# Side-chain swaps in a minibinder against a DinB superfamily protein

The target is a DinB superfamily protein, or possibly one domain of it, from a Chloroflexota bacterium. Its site is largely helical, with a nonpolar stretch from Leu50 to Val61 and charged residues such as Arg65, Arg95 and Glu103 nearby. The 71-residue binder meets it with its second and third helices.

Target sequence: MVIEARSSTADLDDARAKLVQSIVGLDDALLDEPGVVGDWSVRQALAHLLAWDAWGVAALVALERGQEFAQPDDDQMNLDWHARTRSLSGETLQRQLRTSRAEMVSLLAGMSDEERAQARYELGGHSMSPDKFIDGFIDHDTEHASEIRAWRKARGHA

Starting binder: MNAYEEYGELLRQLRALLSSPGLDAPMREHLRVFVEHFTERAPHVSDEEVEDLVEFLQFFLDFRRGVIESN

Predicted starting complex, target first:
């Protein structure tokens, strides 16, 4: 058994596929029902994940170039992205989520193992590498997919 | 307009927002890096992905315009 520690692009794709699967067959009318992720609806949770993907694409480009890159104001970002997804169908949201994640994966696939392991910026006194960066995205997708699945089971939406 | 031409047009519109007074410095930097990335990507965009990327860029353009209008 040899585990290639730097196969995180496959894990990143898998986490997104599981997230998208968690909303398959969900009626668009239910996207705005509150209380799925804490107080949030499914739409709010997906908008939040899409916002972080969009930021993540730019952050990965900046990290590759050795450029500093500011983290956004989380509360304002969530409000803005929720407002912009209010009219989108579940099908369109799924396409957006797949497209944004595919772009992140493409950027990471272009990096060598050394490049992906190397810390490229400081955040609150913590070094950040592309590999450490994507662990957060994998965990984030996994947690919200689990919360959505639990909500669907509890309400009989399976 | 074909999807590659639409891709280019969306980038032009995004680039035009870089001078907007409605973006603070972090948002302007985010937009700049984003636009640079997709500009560099343009000659390598495949037929299989171009329509999805156009949809993504259109959504991002609408988002940035919405933020500018809110500020």
């Amino acid at each position: 058994m040899v585990i290639e520690a730097r196969s995180s692009t496959a894990d990143l794709d898998d986490a997104r596929a599981k997230l998208v699967q968690s909303i398959v067959g969900l009626d668009d009318a239910l996207l705005d029902e509150p209380g799925v992720v804490g107080d949030w609806s499914v739409r709010q949770a997906l908008a939040h994940l899409l916002a972080w993907d969009a930021w993540g694409v730019a952050a990965l480009v900046a990290l590759e170039r050795g450029q500093e890159f500011a983290q956004p104001d989380d509360d304002q970002m969530n409000l803005d992205w929720h407002a912009r997804t209010r009219s989108l169908s579940g099908e369109t949201l799924q396409r957006q989520l797949r497209t944004s994640r595919a772009e992140m994966v493409s950027l990471l696939a272009g990096m060598s193992d050394e490049e992906r392991a190397q810390a490229r910026y400081e955040l609150g006194g913590h070094s950040m590498s592309p590999d450490k960066f994507i662990d957060g995205f994998i965990d984030h997708d996994t947690e919200h997919a689990s919360e959505i699945r639990a909500w669907r089971k509890a309400r009989g939406h399976a | 307009m074909n999807a590659y031409e639409e891709y280019g047009e969306l980038l032009r519109q995004l680039r035009a927002l870089l001078s907007s007074p409605g973006l603070d410095a972090p948002m302007r930097e985010h937009l700049r890096v984003f636009v640079e990335h997709f500009t560099e990507r343009a000659p390598h965009v495949s037929d299989e992905e171009v329509e999805d990327l156009v949809e993504f860029l259109q959504f991002f353009l609408d988002f940035r315009r919405g933020v500018i209008e809110s500020n």

All structures and binding effects here are computed predictions, not experimental findings. Each trial modifies the incumbent, the best design up to that point, and is judged against it. Swaps always refer to binder residues.

## Trial 1: Arg32→Gln, Asp52→Ala, Phe56→Asn

Phe56 rests against target Thr99 and Ser100, while Arg32 and Asp52 only graze the target. The binder bearing these swaps is predicted to fall far short of the incumbent. It cannot be placed reliably, perhaps because small, polar asparagine cannot replace a ring.

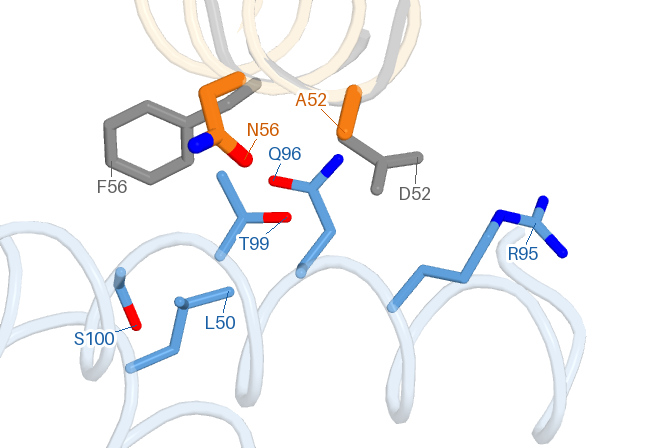
Phe56→Asn and Asp52→Ala, overlaid on the earlier pose near target Arg95, Thr99 and Ser100, with old side chains gray, new ones orange and target residues blue. Dashes in these pictures mark polar contacts in a single prediction; the text follows the consensus of the predictions, so the two can differ.

## Trial 2: Val33→Leu, Phe59→Ala, Asp62→Arg

Val33 touches target Ala58, Val61 and Phe69, and Asp62 brushes Arg84. Phe59 nestles among target residues including Leu50, Trp81 and Leu88. Under these swaps, predicted binding is much worse. Leu33 stays in contact and Arg62 makes a backbone hydrogen bond with target Arg84, but Ala59 leaves the ring's space nearly empty, the likeliest cost.

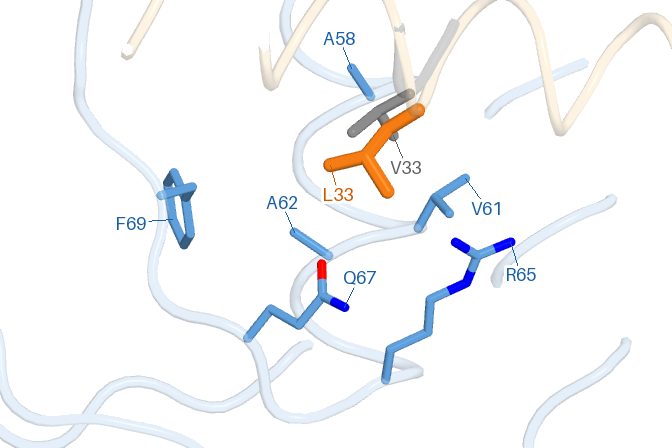
Val33→Leu beside target Ala58, Val61, Ala62 and Phe69.

## Trial 3: Glu29→Gln, Phe34→Leu, Asp52→Glu

Glu29 leans on target Phe69, Phe34 skims Ala54 and Ala58, and Asp52 skims Arg95 and Thr99. The change hurts predicted binding. Gln29 hydrogen-bonds to the backbone of target Glu68, Leu34 meets Val57 and Ala58, and Glu52 meets Thr99. Binder Glu55 loses its backbone hydrogen bond with target Gln96, but no contact clearly explains the decline.

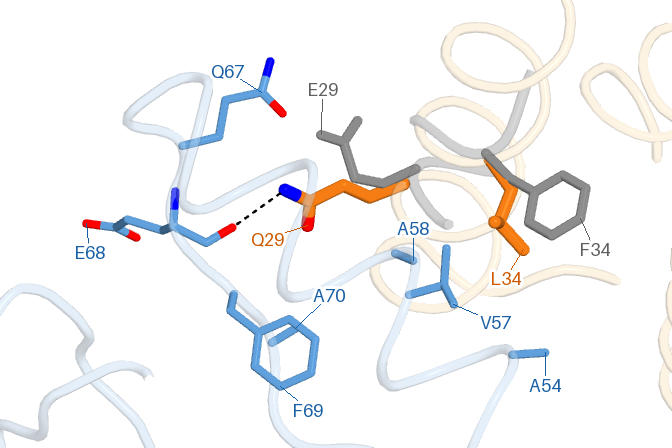
Phe34→Leu and Glu29→Gln near target Val57, Ala58, Glu68 and Phe69.

## Trial 4: Glu29→Gln, Ala42→Arg

Glu29 lies against target Phe69, and Ala42 is off the interface. This binder is predicted to outperform the incumbent, and both swaps are carried forward. Gln29 again bonds to the backbone of target Glu68, where a neutral amide may suit better than an acid. Arg42 finds no lasting partner, though an indirect contribution remains possible.

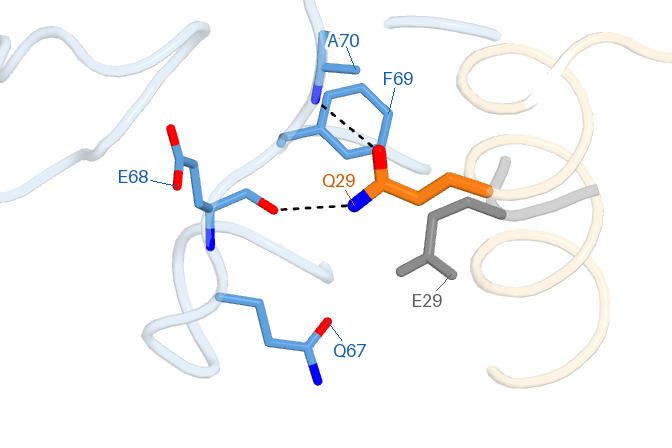
Glu29→Gln beside target Gln67, Glu68, Phe69 and Ala70.

## Trial 5: Met27→Arg, Val33→Ile, Phe56→Asn

Met27 grazes target Gln76, Val33 covers Ala58, Val61 and Ala62, and Phe56 now spans Leu50, Ala54 and Ser100. Under these swaps, modelled binding is far worse. No dependable pose emerges, and Asn56, shared with the first trial, is the main suspect.

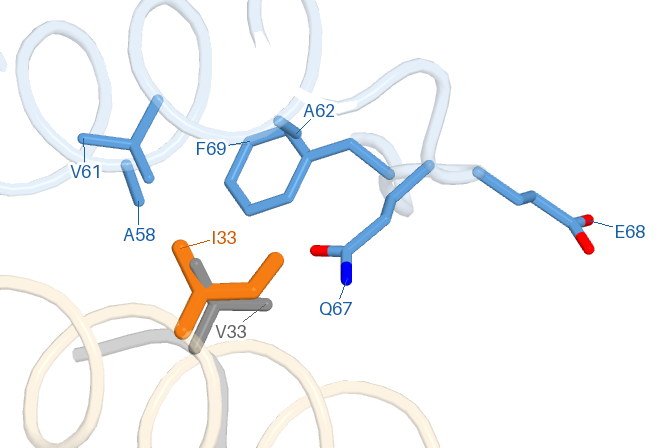
Val33→Ile near target Ala58, Val61 and Ala62.

## Trial 6: Phe34→Val, Glu40→Ser, Val67→Ala

Phe34 lightly touches target Ala54 and Ala58, Glu40 forms a salt bridge with Arg65, and Val67 rests on Trp81. The change badly hurts predicted binding. All three shorter side chains make only glancing contact, so losing both the salt bridge and nonpolar coverage is a plausible cause.

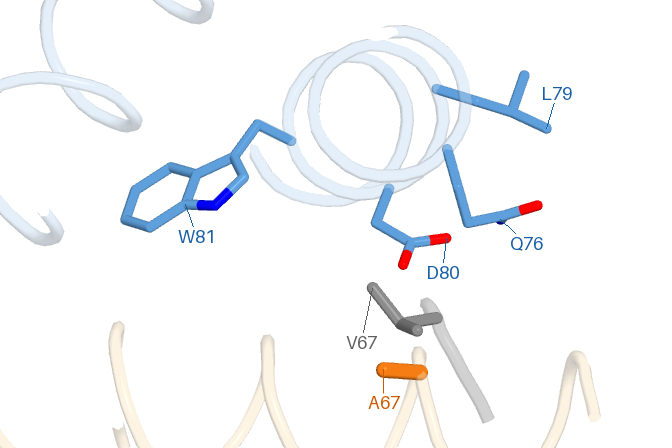
Val67→Ala near target Leu79, Asp80 and Trp81.

## Trial 7: Asp52→Leu, Phe60→Trp

Asp52 lies along target Arg95 and Thr99, and Phe60 sits on Ala54. This binder is predicted to trail the incumbent by a wide margin. Leu52 touches only Arg95 and cannot complement its charge. Trp60 stays on Ala54, but its bulk may disturb binder Phe56, which leaves target Leu50.

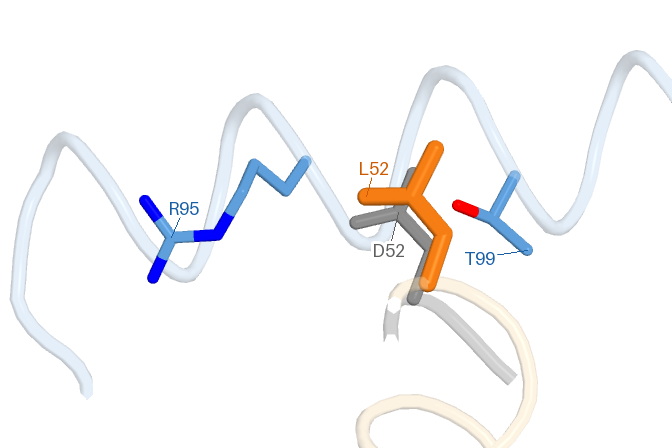
Asp52→Leu beside target Arg95 and Thr99.

## Trial 8: Glu36→Lys, Phe56→Met

Glu36 pairs with target Arg65, and Phe56 contacts Leu50, Ala54 and Ser100. Under these swaps, binding is expected to be far worse. The pose becomes uncertain. Lysine would repel the arginine and methionine lacks a flat ring, so either could be responsible.

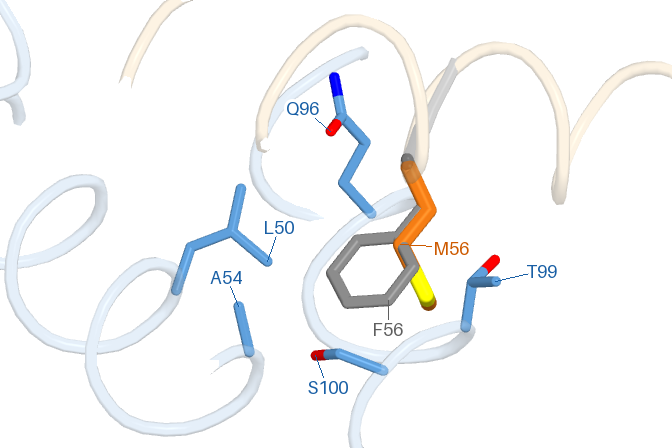
Phe56→Met, overlaid on the earlier pose near target Leu50, Ala54 and Ser100.

## Trial 9: Gln29→Leu, Arg41→Gln, Phe59→Tyr

Gln29 bonds to the backbone of target Glu68, Arg41 forms a salt bridge with Glu103, and Phe59 sits among Leu50, Ala51, Thr85 and Leu88. The change severely hurts predicted binding. No trustworthy placement results, possibly because the swaps remove polar anchors while bringing a hydroxyl into a mostly nonpolar pocket.

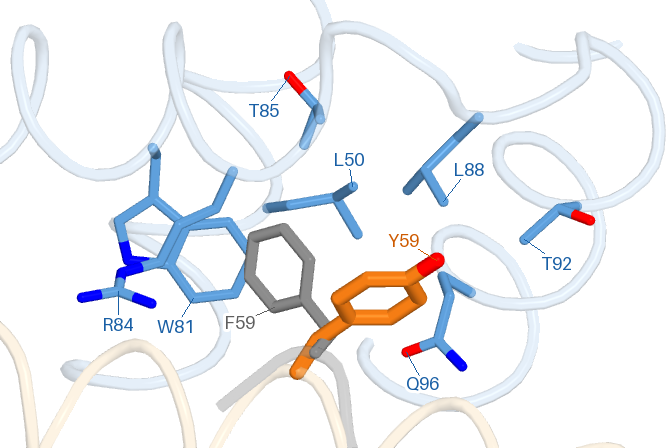
Phe59→Tyr near target Leu50, Trp81, Thr85 and Leu88.

## Trial 10: Arg41→Met, Phe59→His

Arg41 pairs with target Glu103, and Phe59 fills the pocket by Leu50 and Leu88. This binder is predicted to do far worse than the incumbent. Its position is unresolved, plausibly because methionine cannot form the salt bridge and histidine is smaller and more polar than phenylalanine.

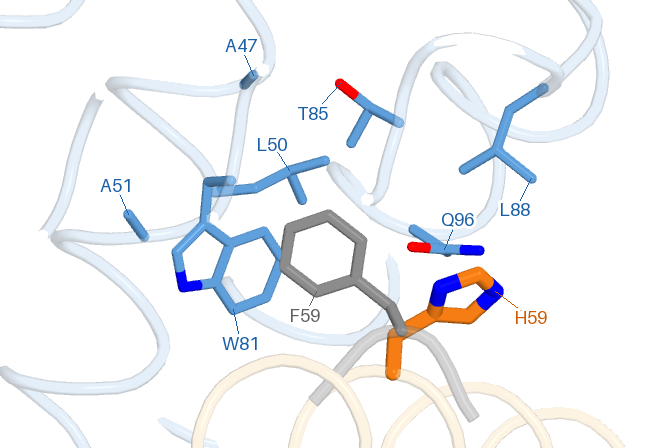
Phe59→His near target Leu50, Ala51, Thr85 and Leu88.

## Trial 11: Phe59→His

Phe59, which touches target Leu50, Ala51, Thr85 and Leu88, is now changed alone. Under this swap, predicted binding is worse. His59 contacts Leu88 and Gln96 but leaves Leu50 and Ala51, suggesting that the pocket prefers a larger, less polar ring. The milder loss implies that Arg41→Met added to the previous one.

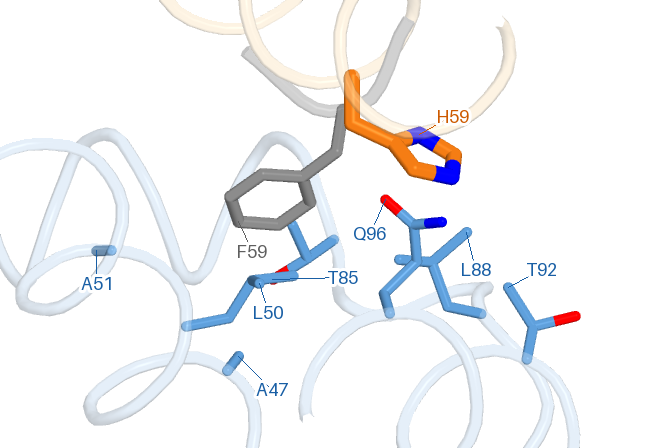
Phe59→His among target Leu50, Ala51, Leu88 and Gln96.

## Trial 12: His30→Phe

His30 lies against target Trp55 and Phe69. The swap hurts predicted binding. Phe30 keeps both neighbours and adds Ala54 and Ala58, but binder Phe38, Asp52 and Glu55 lose contacts elsewhere. A locally fuller fit may come at the expense of the wider interface.

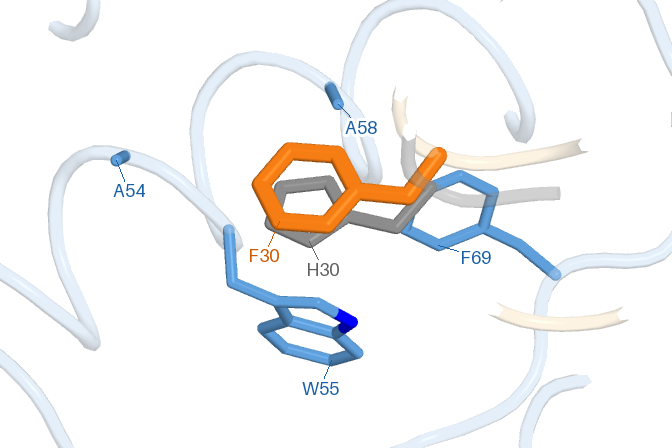
His30→Phe beside target Ala54, Trp55, Ala58 and Phe69.

## Trial 13: His37→Leu, Glu55→Lys

His37 touches target Val61 and Leu107 and hydrogen-bonds to Glu103, while Glu55 forms a salt bridge with Arg95. This binder is predicted to fall far below the incumbent. It has no reliable pose, perhaps because leucine cannot make the hydrogen bond and lysine turns attraction into repulsion.

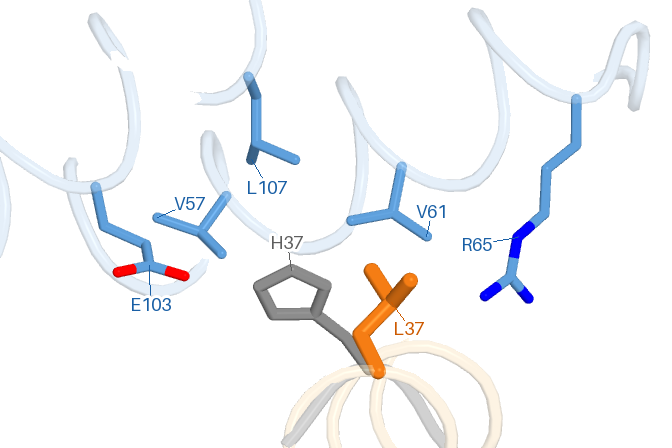
His37→Leu, overlaid on the earlier pose near target Val61, Glu103 and Leu107.

## Trial 14: Phe59→Trp

Phe59 occupies the pocket lined by target Leu50, Ala51, Thr85 and Leu88. Under this swap, predicted binding is essentially unaffected, and the incumbent stays. Trp59 retains Leu50, Ala51 and Leu88, so the pocket appears to accept the larger ring without rewarding it here.

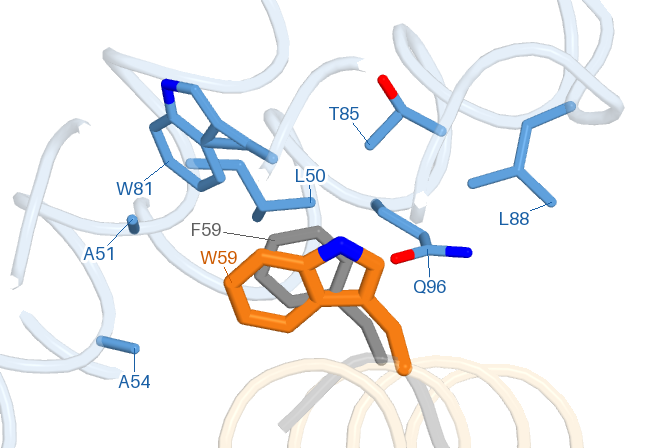
Phe59→Trp among target Leu50, Ala51, Thr85 and Leu88.

## Trial 15: Glu40→Gln, Arg41→His, Asp52→Leu

Glu40 and Arg41 pair with target Arg65 and Glu103, respectively, and Asp52 touches Arg95 and Thr99. The change greatly hurts predicted binding. Both salt bridges vanish, Leu52 only skims Thr99, and the binder shifts, suggesting that these charges together help hold it in register.

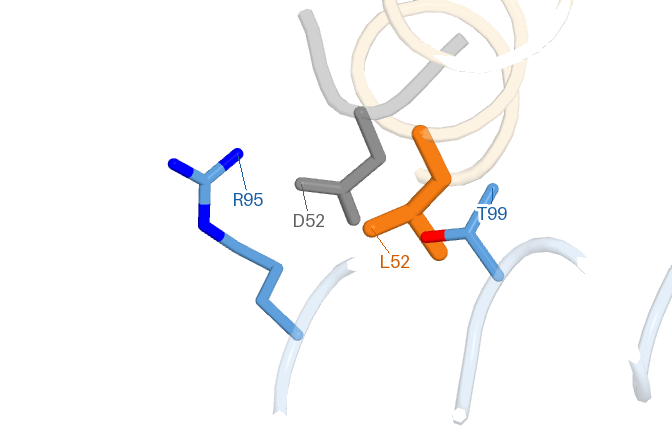
Asp52→Leu near target Arg95 and Thr99.

## Trial 16: Phe34→Ile, Glu55→Asp, Phe56→Tyr

Phe34 grazes target Ala54 and Ala58, Glu55 pairs with Arg95, and Phe56 touches Leu50, Ala54 and Ser100. This binder is predicted to perform like the incumbent, which is retained. Ile34 meets target Val57 and Ala58, Asp55 preserves the salt bridge, and Tyr56 hydrogen-bonds to Ser100. Keeping the charge and the ring probably explains the tolerance.

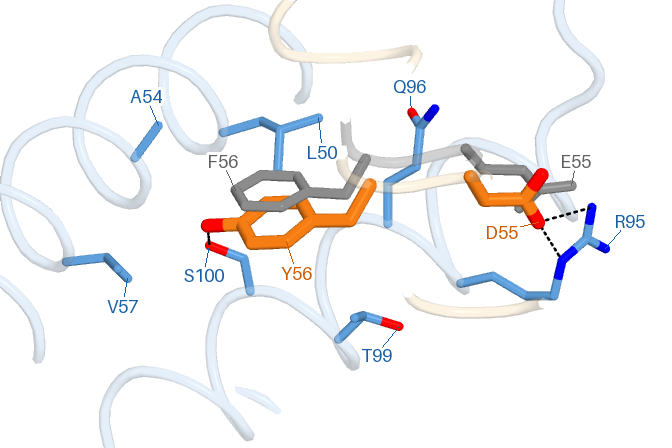
Phe56→Tyr and Glu55→Asp near target Arg95, Gln96, Thr99 and Ser100.

## Trial 17: Asp24→Tyr, Val33→Ile, Phe63→Met

Asp24, in a loop, brushes target Gln76. Val33 covers target Ala58, Val61 and Ala62, and Phe63 touches Ala51, Met77 and Trp81. Under these swaps, modelled binding is about the same, and none is kept. Tyr24 settles on Gln76, Ile33 retains Ala58 and Val61, and Met63 meets Ala51 and Asp80. Binder Arg64 gains a salt bridge with target Asp80, so gains and losses may cancel.

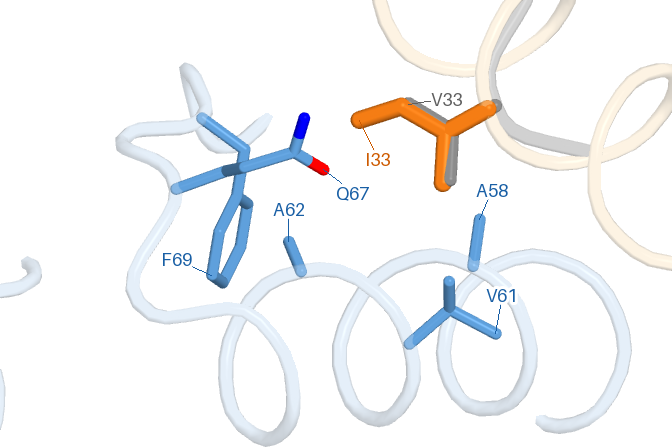
Val33→Ile beside target Ala58, Val61 and Ala62.

## Trial 18: Asn2→Thr, His30→Phe, Phe59→Trp

Asn2 is off the interface, His30 touches target Trp55 and Phe69, and Phe59 sits in the Leu50 pocket. The change helps predicted binding, and all three swaps are carried forward. Phe30 contacts target Ala54, Trp55, Ala58 and Met77, Trp59 also reaches Ala54, and binder Glu69 gains a salt bridge with target Arg84. Since neither ring swap helped alone, the two may fit cooperatively, although Thr2 could contribute without touching the target.

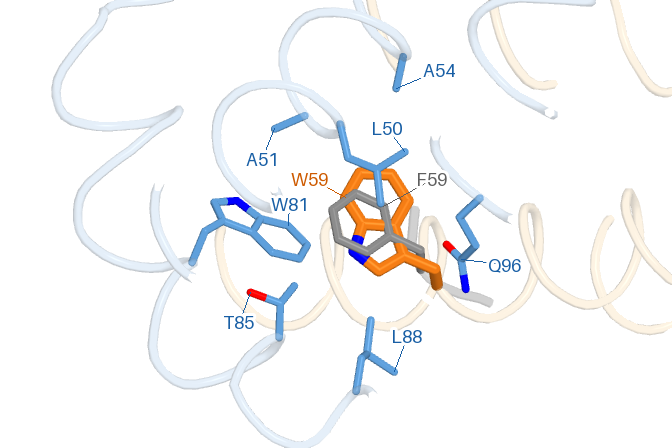
Phe59→Trp among target Leu50, Ala51, Ala54, Thr85 and Gln96.

## Trial 19: Arg64→Ile

Arg64, on the third helix, has no persistent target partner in the incumbent. This binder is predicted to outperform it, and the swap is kept. Ile64 has no such partner either. Binder Glu55 gains target Thr92 while binder Met27 loses target Met77, but these shifts do not explain the improvement.

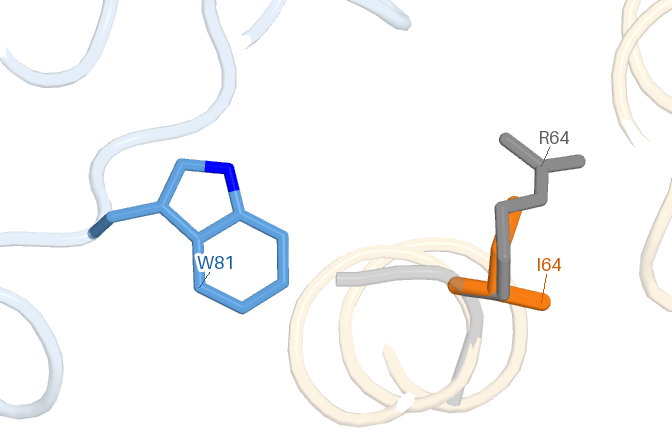
Arg64→Ile with target Trp81.

## The resulting design

The best design carries Asn2→Thr, Glu29→Gln, His30→Phe, Ala42→Arg, Phe59→Trp and Arg64→Ile. It is predicted to bind far better than the starting binder, with a confidently modelled interface.

Final binder: MTAYEEYGELLRQLRALLSSPGLDAPMRQFLRVFVEHFTERRPHVSDEEVEDLVEFLQWFLDFIRGVIESN

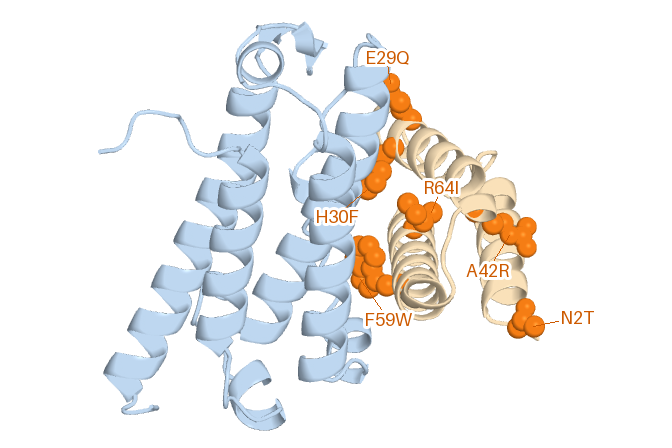
The final complex, with the target pale blue, the binder pale orange and side chains that differ from the start as orange spheres.

## What the target wants from a binder

The predictions favor a nonpolar, largely aromatic centre. Binder position 59 suits phenylalanine or tryptophan against target Leu50 and Ala51, and position 56 suits phenylalanine or tyrosine by Ser100. Valine or isoleucine at 33 covers target Ala58 and Val61, while Phe60 and Phe63 extend the packing. Phe30 is favored only in company with Trp59 and Thr2.

Around this centre, the predictions favor matched polar partners: acids at binder positions 36 and 40 for target Arg65, an acid at 55 for Arg95, His37 and Arg41 for Glu103, and Gln29 for the backbone near Glu68. Most of these were changed only alongside other swaps, so their individual weights are uncertain.

The models argue against small or non-aromatic residues at 56 and 59, histidine at 59, and removing or reversing the paired charges. Asp52 is also best left alone, since every variant replacing it fared worse, though always with other swaps present.